Scientist: The target is hydrophobin 8 from the oyster mushroom, Pleurotus ostreatus. The site in question is a largely helical surface with neighboring loops and a short stretch of strand.

The target sequence is: TPLVARTEPTCSSTEIKCCENVGTAAVVSSVLTPILVSIPLVGPLLSLLGLNAVVALLFGTVDVVLGLTCSGIDVGGSCNAQTVCCENVQFNGLINVGCVAIDIL

The starting nanobody is: ELQLVESGGGLVQAGGSLTVSCAASGFTGEPLLEHWSRQAPGKERELVATITRDGSTNYADTVKGRFTISRDNAKNTLYLQMNSLKPEDTAMYYCARLERTRGFTTYWGQGTQVTVSG

Co-folded model of the target and the binder:
């Protein structure tokens, strides 16, 4: 079943990722929270403000779609998880931001 | 119209000091959190300093002891005092504030360039 990209008609091959965890912060919180705790300035804010506030602080809105546990799709590779196109990456590749599910089959 | 406007950036010698300011207009309440972030060419934007509504501050390890975030509520202005500047501090500096809306929203300024030479 095809998926419709909502905001970007183009996605370069370097922006395409295979992610085991995709969704808003609420959806992926079990994977996201440990990553955020490990970031020095962010960890203390997480305990003070809660996840939604920290997500809005870092990414602009709680509605942003994140991709976690991601890898690139290499030559000859396949994706057993979700194929997404993400606007950018933060925290040394740990958090992919602004992701849209794509159908590259 | 809600606006955050940074100013005070410029060229400064290594070891020098600079203060950048962020004037807020159109906002009707106090933010949950205000912060400065920076982005150097080719690098990710990084959080530099935060100040909460109750005045608690936090700093990135790379600036701790050298930078001070402060707020003047009467002027609705956020400040970042930067001392002992290093070439590594060269970046576009952005102010931001986190507001409670129907959920949470962060508003960003346009940025002010700080360049540290020498």

Numbering runs sequentially along each chain, not by an antibody scheme. What kind of evidence is there?

Colleague: Every structure and every effect on binding here is computed, not measured. Each mutant is compared with the current lead, initially the starting nanobody.

Scientist: What does swapping the binder's Thr106 to Glu in CDR3 do?

Colleague: Thr106 has no assignable contacts, because the starting nanobody has no reliable placement on the target. The mutant is an equally poor predicted binder. Adding a negative charge leaves the placement just as uncertain, and Thr106 stays.

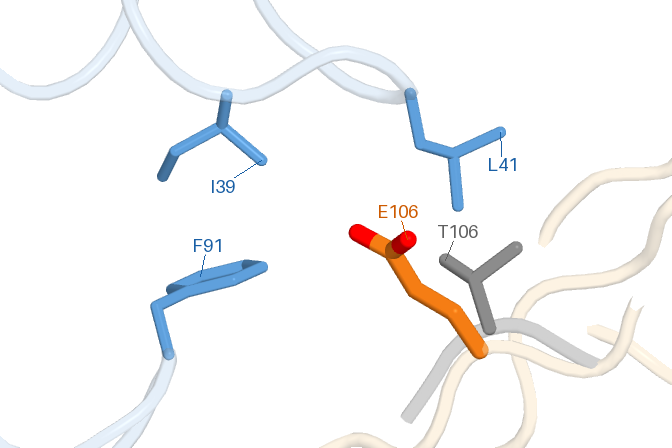
Thr106 to Glu, with the old binder laid onto the new pose, shows the old side chain in gray, the new in orange, and target Ile39, Leu41 and Phe91 in blue. Only one of the repeated predictions is pictured each time, with dashes for its possible hydrogen bonds; a bond that most other predictions lack is treated as absent in the text.

Scientist: What about Leu33 to Glu in CDR1, together with Phe104 to Trp in CDR3?

Colleague: Neither original residue has a dependable partner, and predicted binding stays just as poor. With an acid in one loop and a larger ring in the other, the model still cannot settle on a complex. Both swaps are dropped.

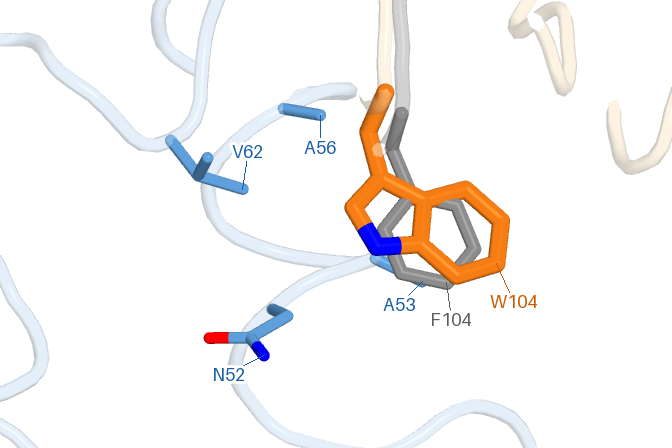
Phe104 to Trp is shown with target Asn52, Ala53, Ala56 and Val62.

Scientist: And Thr105 to Ile in CDR3?

Colleague: Thr105 likewise has no trustworthy contacts. This mutant is a better predicted binder and becomes the current lead. The nanobody now has a defined position, yet Ile105 only grazes target Ala56 and Gly60, so its contacts hardly explain the gain. Replacing a hydroxyl with hydrocarbon may favor a useful loop shape.

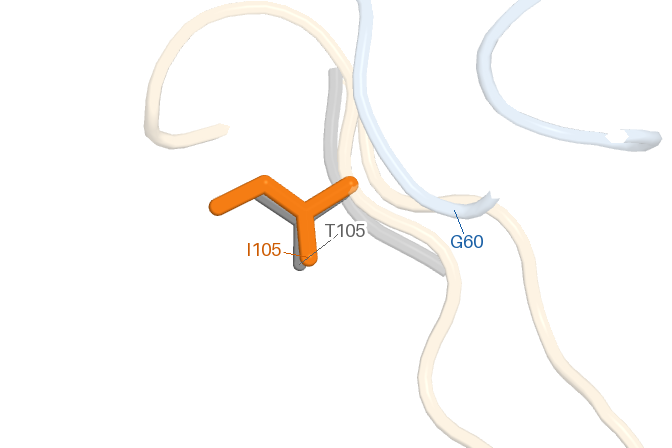
Thr105 to Ile is shown beside target Gly60.

Scientist: Next door, how does Phe104 to Met fare?

Colleague: In the current lead, Phe104 rests against target Asn52, Ala53 and Val62. Predicted affinity is essentially unchanged. Methionine keeps Ala53 and Val62 but not Asn52, and the binder's framework Glu44 no longer lies against target Gln90. A flexible nonpolar chain apparently substitutes for the ring without advantage, so Phe104 remains.

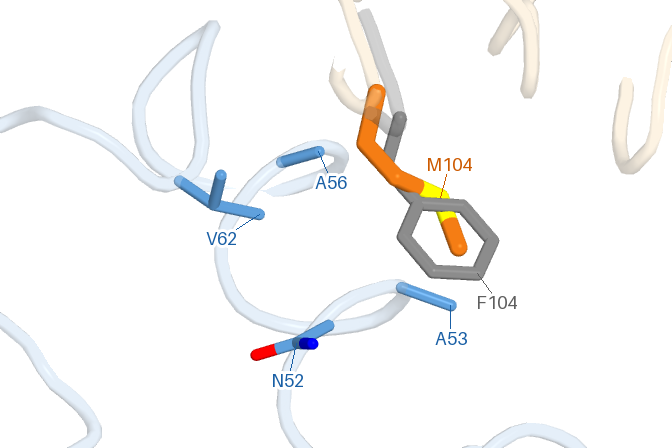
Phe104 to Met appears with target Asn52, Ala53, Ala56 and Val62.

Scientist: Suppose CDR3 takes both Gly103 to Tyr and Ile105 to Thr?

Colleague: Gly103 just brushes target Val62, and Ile105 skims Ala56 and Gly60. The pair is predicted to weaken binding greatly and is discarded. No reliable complex remains. Restoring threonine plausibly undoes the earlier gain, but replacing flexible glycine with a bulky ring could also disturb the loop, and the two effects cannot be separated.

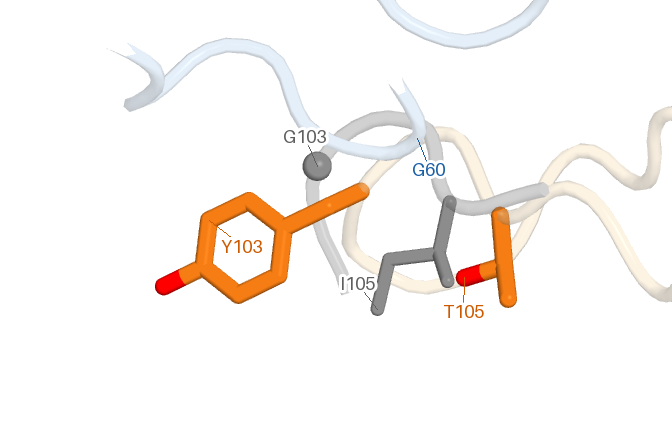
Gly103 to Tyr and Ile105 to Thr are shown with target Gly60.

Scientist: What happens with His35 to Val in CDR1 plus Thr106 to Arg in CDR3?

Colleague: His35 sits against target Leu57. Thr106 hydrogen-bonds to the backbone of target Ala56, and its own backbone bonds to that of Gly60. Predicted affinity rises, and both swaps join Ile105 in the current lead.

Val35 still meets Leu57. Arg106 also lies against Leu57 and hydrogen-bonds to the backbones of target Leu57 and Leu58. Arginine may suit a greasy helix end, since its long stem can cover hydrocarbon while its tip reaches carbonyls. Valine may also be a better neighbor for leucine than polar histidine is. Neither swap can take the credit alone.

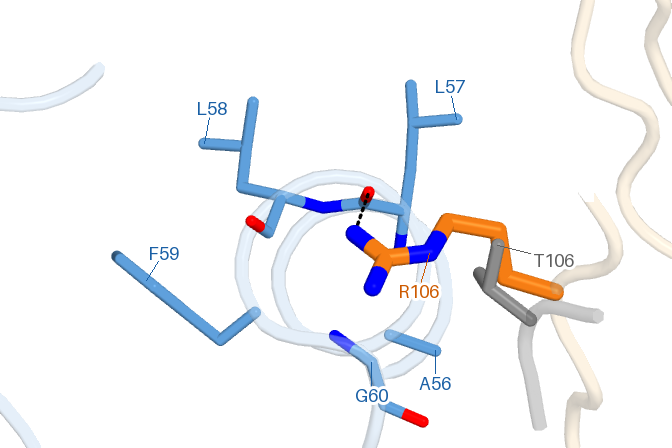
Thr106 to Arg is shown with target Ala56, Leu57, Leu58, Phe59 and Gly60.

Scientist: In CDR2, what comes of Arg53 to Lys?

Colleague: The binder's Arg53 has no consistent contact with the target. By the model, the mutant is about as likely to bind. Lysine finds no regular partner either, which may be why the exchange matters little, although binder Leu33 loses target Leu57 and binder Leu98 loses Ala56. Arg53 is retained.

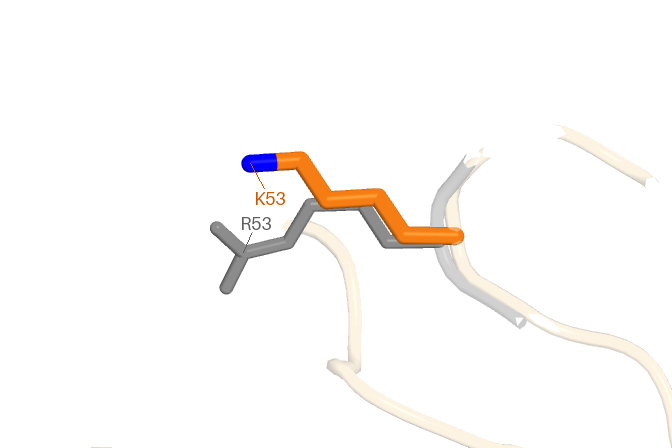
Arg53 to Lys is shown with no target residue near enough to draw.

Scientist: How about Leu98 to Val in CDR3?

Colleague: Leu98 nestles against target Ala53 and Ala56. The mutant is a far poorer predicted binder, with no dependable placement. Those small alanines may require a partner with leucine's reach and shape, which the shorter, beta-branched valine lacks. Leucine stays.

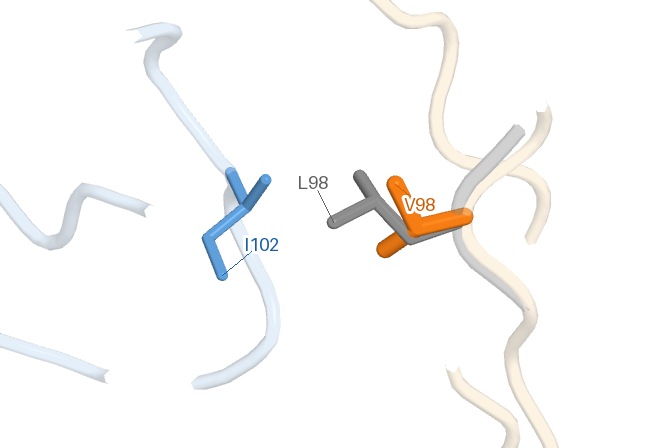
Leu98 to Val is shown with target Ile102, the old binder laid onto the new pose.

Scientist: And Asn58 to Met in CDR2?

Colleague: Asn58 leans on target Leu41. The swap is predicted to strengthen binding and is carried into the current lead. Met58 lies instead against target Pro44 and Leu45. A longer, nonpolar side chain plausibly fits that hydrophobic bit of helix better than a short amide can.

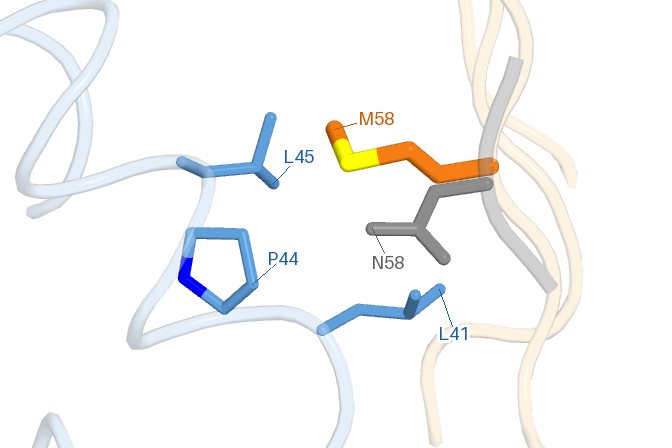
Asn58 to Met appears with target Leu41, Pro44 and Leu45.

Scientist: Back in CDR3, what does Ile105 to Tyr do?

Colleague: In this lead, Ile105 has no persistent target contact. The mutant is probably a poorer predicted binder, so isoleucine is kept. Tyr105 reaches target Thr61, and binder Arg106 gains a backbone-to-backbone hydrogen bond with Gly60, but binder Leu32 loses target Leu49. The new contacts may come at the expense of the fit at CDR1.

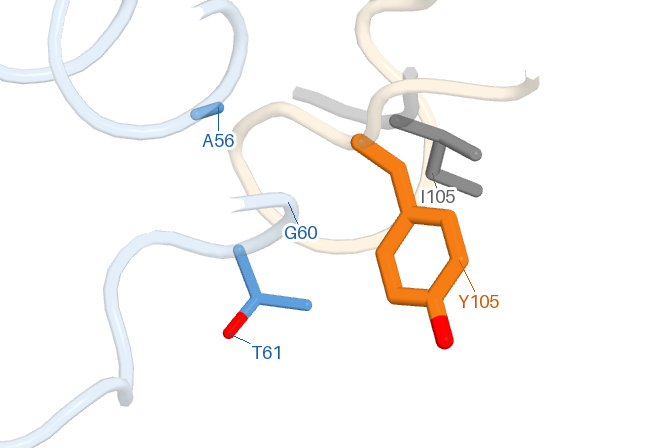
Ile105 to Tyr is shown with target Ala56, Gly60 and Thr61.

Scientist: What if CDR2 takes Met58 to Asp and Tyr59 to Leu together?

Colleague: Met58 covers target Pro44 and Leu45, while Tyr59 only grazes Leu41. Predicted affinity falls, and neither swap is kept. Asp58 shifts to Leu41, which Leu59 still just brushes. Binder Leu32 loses target Leu49, and binder Leu98 loses Ala56. Arg106 picks up contact with Ala56 but gives up its hydrogen bond to the backbone of target Leu58. That suggests a shift across the interface, though this mutant alone cannot say which swap causes it.

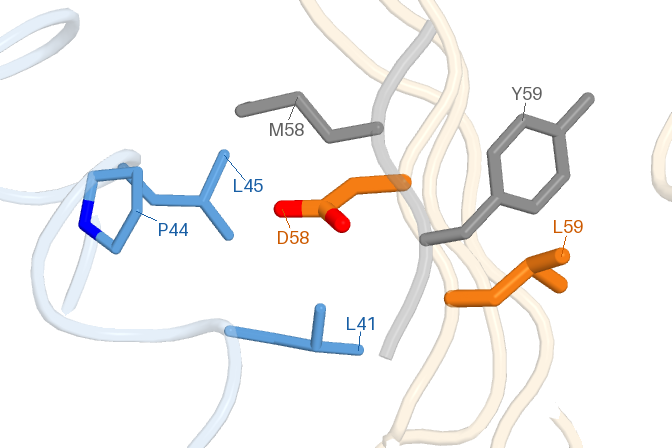
Met58 to Asp and Tyr59 to Leu appear with target Leu41, Pro44 and Leu45.

Scientist: And Met58 to Asp by itself?

Colleague: Starting again from methionine on target Pro44 and Leu45, predicted affinity holds roughly level, and the lead keeps Met58. Aspartate trades those partners for Leu41, much like the original asparagine, so hydrophobic contact cannot be the whole explanation for methionine's earlier gain. The double mutant's decline now points to Tyr59 to Leu, alone or combined with aspartate. Tyrosine may support the binder's own structure there.

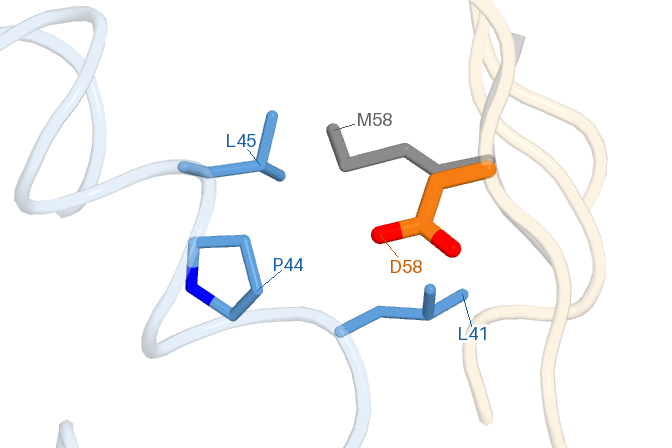
Met58 to Asp is shown with target Leu41, Pro44 and Leu45.

Scientist: What does Leu98 to Tyr do in CDR3?

Colleague: Leu98 now touches target Ala53, Ala56 and Leu57. By the model, the mutant is much less likely to bind, and it is set aside. Its position on the target becomes unreliable. With both smaller valine and larger tyrosine faring so badly, this spot seems to demand a close match in size and shape.

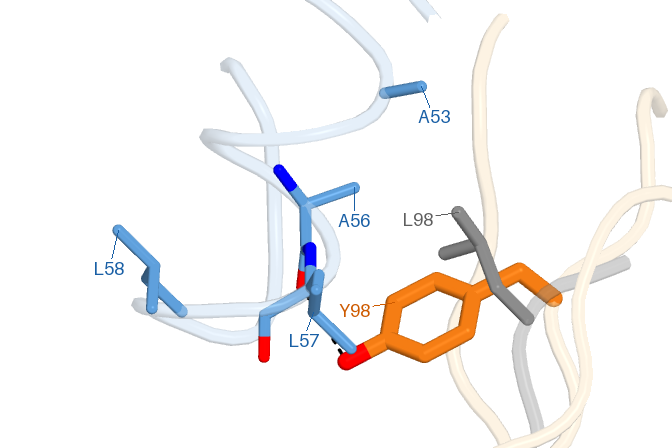
Leu98 to Tyr appears with target Ala53, Ala56, Leu57 and Leu58.

Scientist: How does Thr50 to Ile in CDR2 fare?

Colleague: Thr50 makes only glancing contact with target Leu41 and Leu45. The swap is predicted to weaken binding, so threonine stays. Ile50 does settle against both leucines, but binder Leu33 loses Leu45 and Met58 loses Pro44. The added bulk may displace neighbors that already cover this patch.

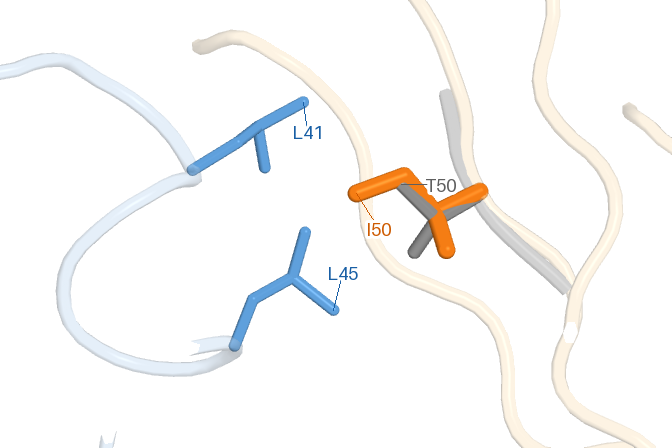
Thr50 to Ile is shown with target Leu41 and Leu45.

Scientist: Which design comes out best overall?

Colleague: The one carrying His35 to Val, Asn58 to Met, Thr105 to Ile and Thr106 to Arg. It is a far better predicted binder than the start, though its modelled interface is only moderately certain.

Its sequence is: ELQLVESGGGLVQAGGSLTVSCAASGFTGEPLLEVWSRQAPGKERELVATITRDGSTMYADTVKGRFTISRDNAKNTLYLQMNSLKPEDTAMYYCARLERTRGFIRYWGQGTQVTVSG

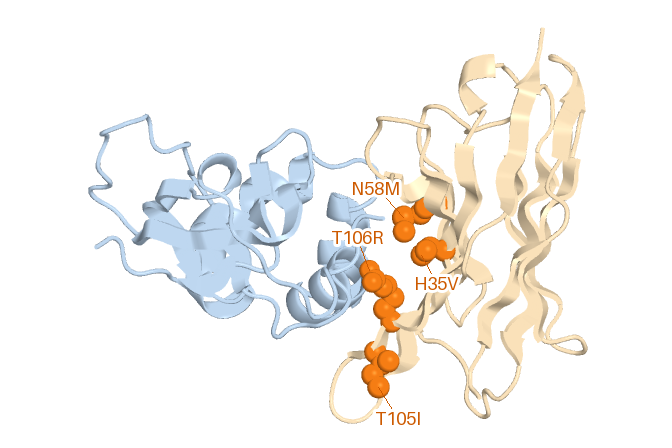
The whole final complex shows the target in pale blue and the binder in pale orange, with side chains that differ from the start as orange spheres.

Scientist: So what does this target want from a binder?

Colleague: The predictions favor well-fitted nonpolar side chains over its helices, with hydrogen bonds to exposed backbone nearby. In CDR1, Leu32 meets target Leu49, Leu33 spans Leu45, Leu49 and Leu57, and Val35 meets Leu57. In CDR3, Leu98 fits against target Ala53, Ala56 and Leu57, while Phe104 covers Asn52 and Ala53, a position where methionine also serves. Arg106, favored together with Val35, bonds to the backbone of target Leu57 and Leu58. Isoleucine is preferred at binder position 105 despite little direct contact. Met58 covers target Pro44 and Leu45, though aspartate does about as well.

The framework contributes too, although no swap tests it. Binder Leu47 meets target Leu41, Trp108 meets Leu3, and Glu44 rests on Gln90 and Phe91 while bonding to the backbone of Phe91 and Asn92.

On the binder, the predictions disfavor valine or tyrosine at 98, isoleucine at 50, Leu59 alongside Asp58, Tyr103 alongside Thr105, and probably tyrosine at 105. Even on this greasy surface, they favor preserving the fit of neighboring residues over adding bulk for one more contact.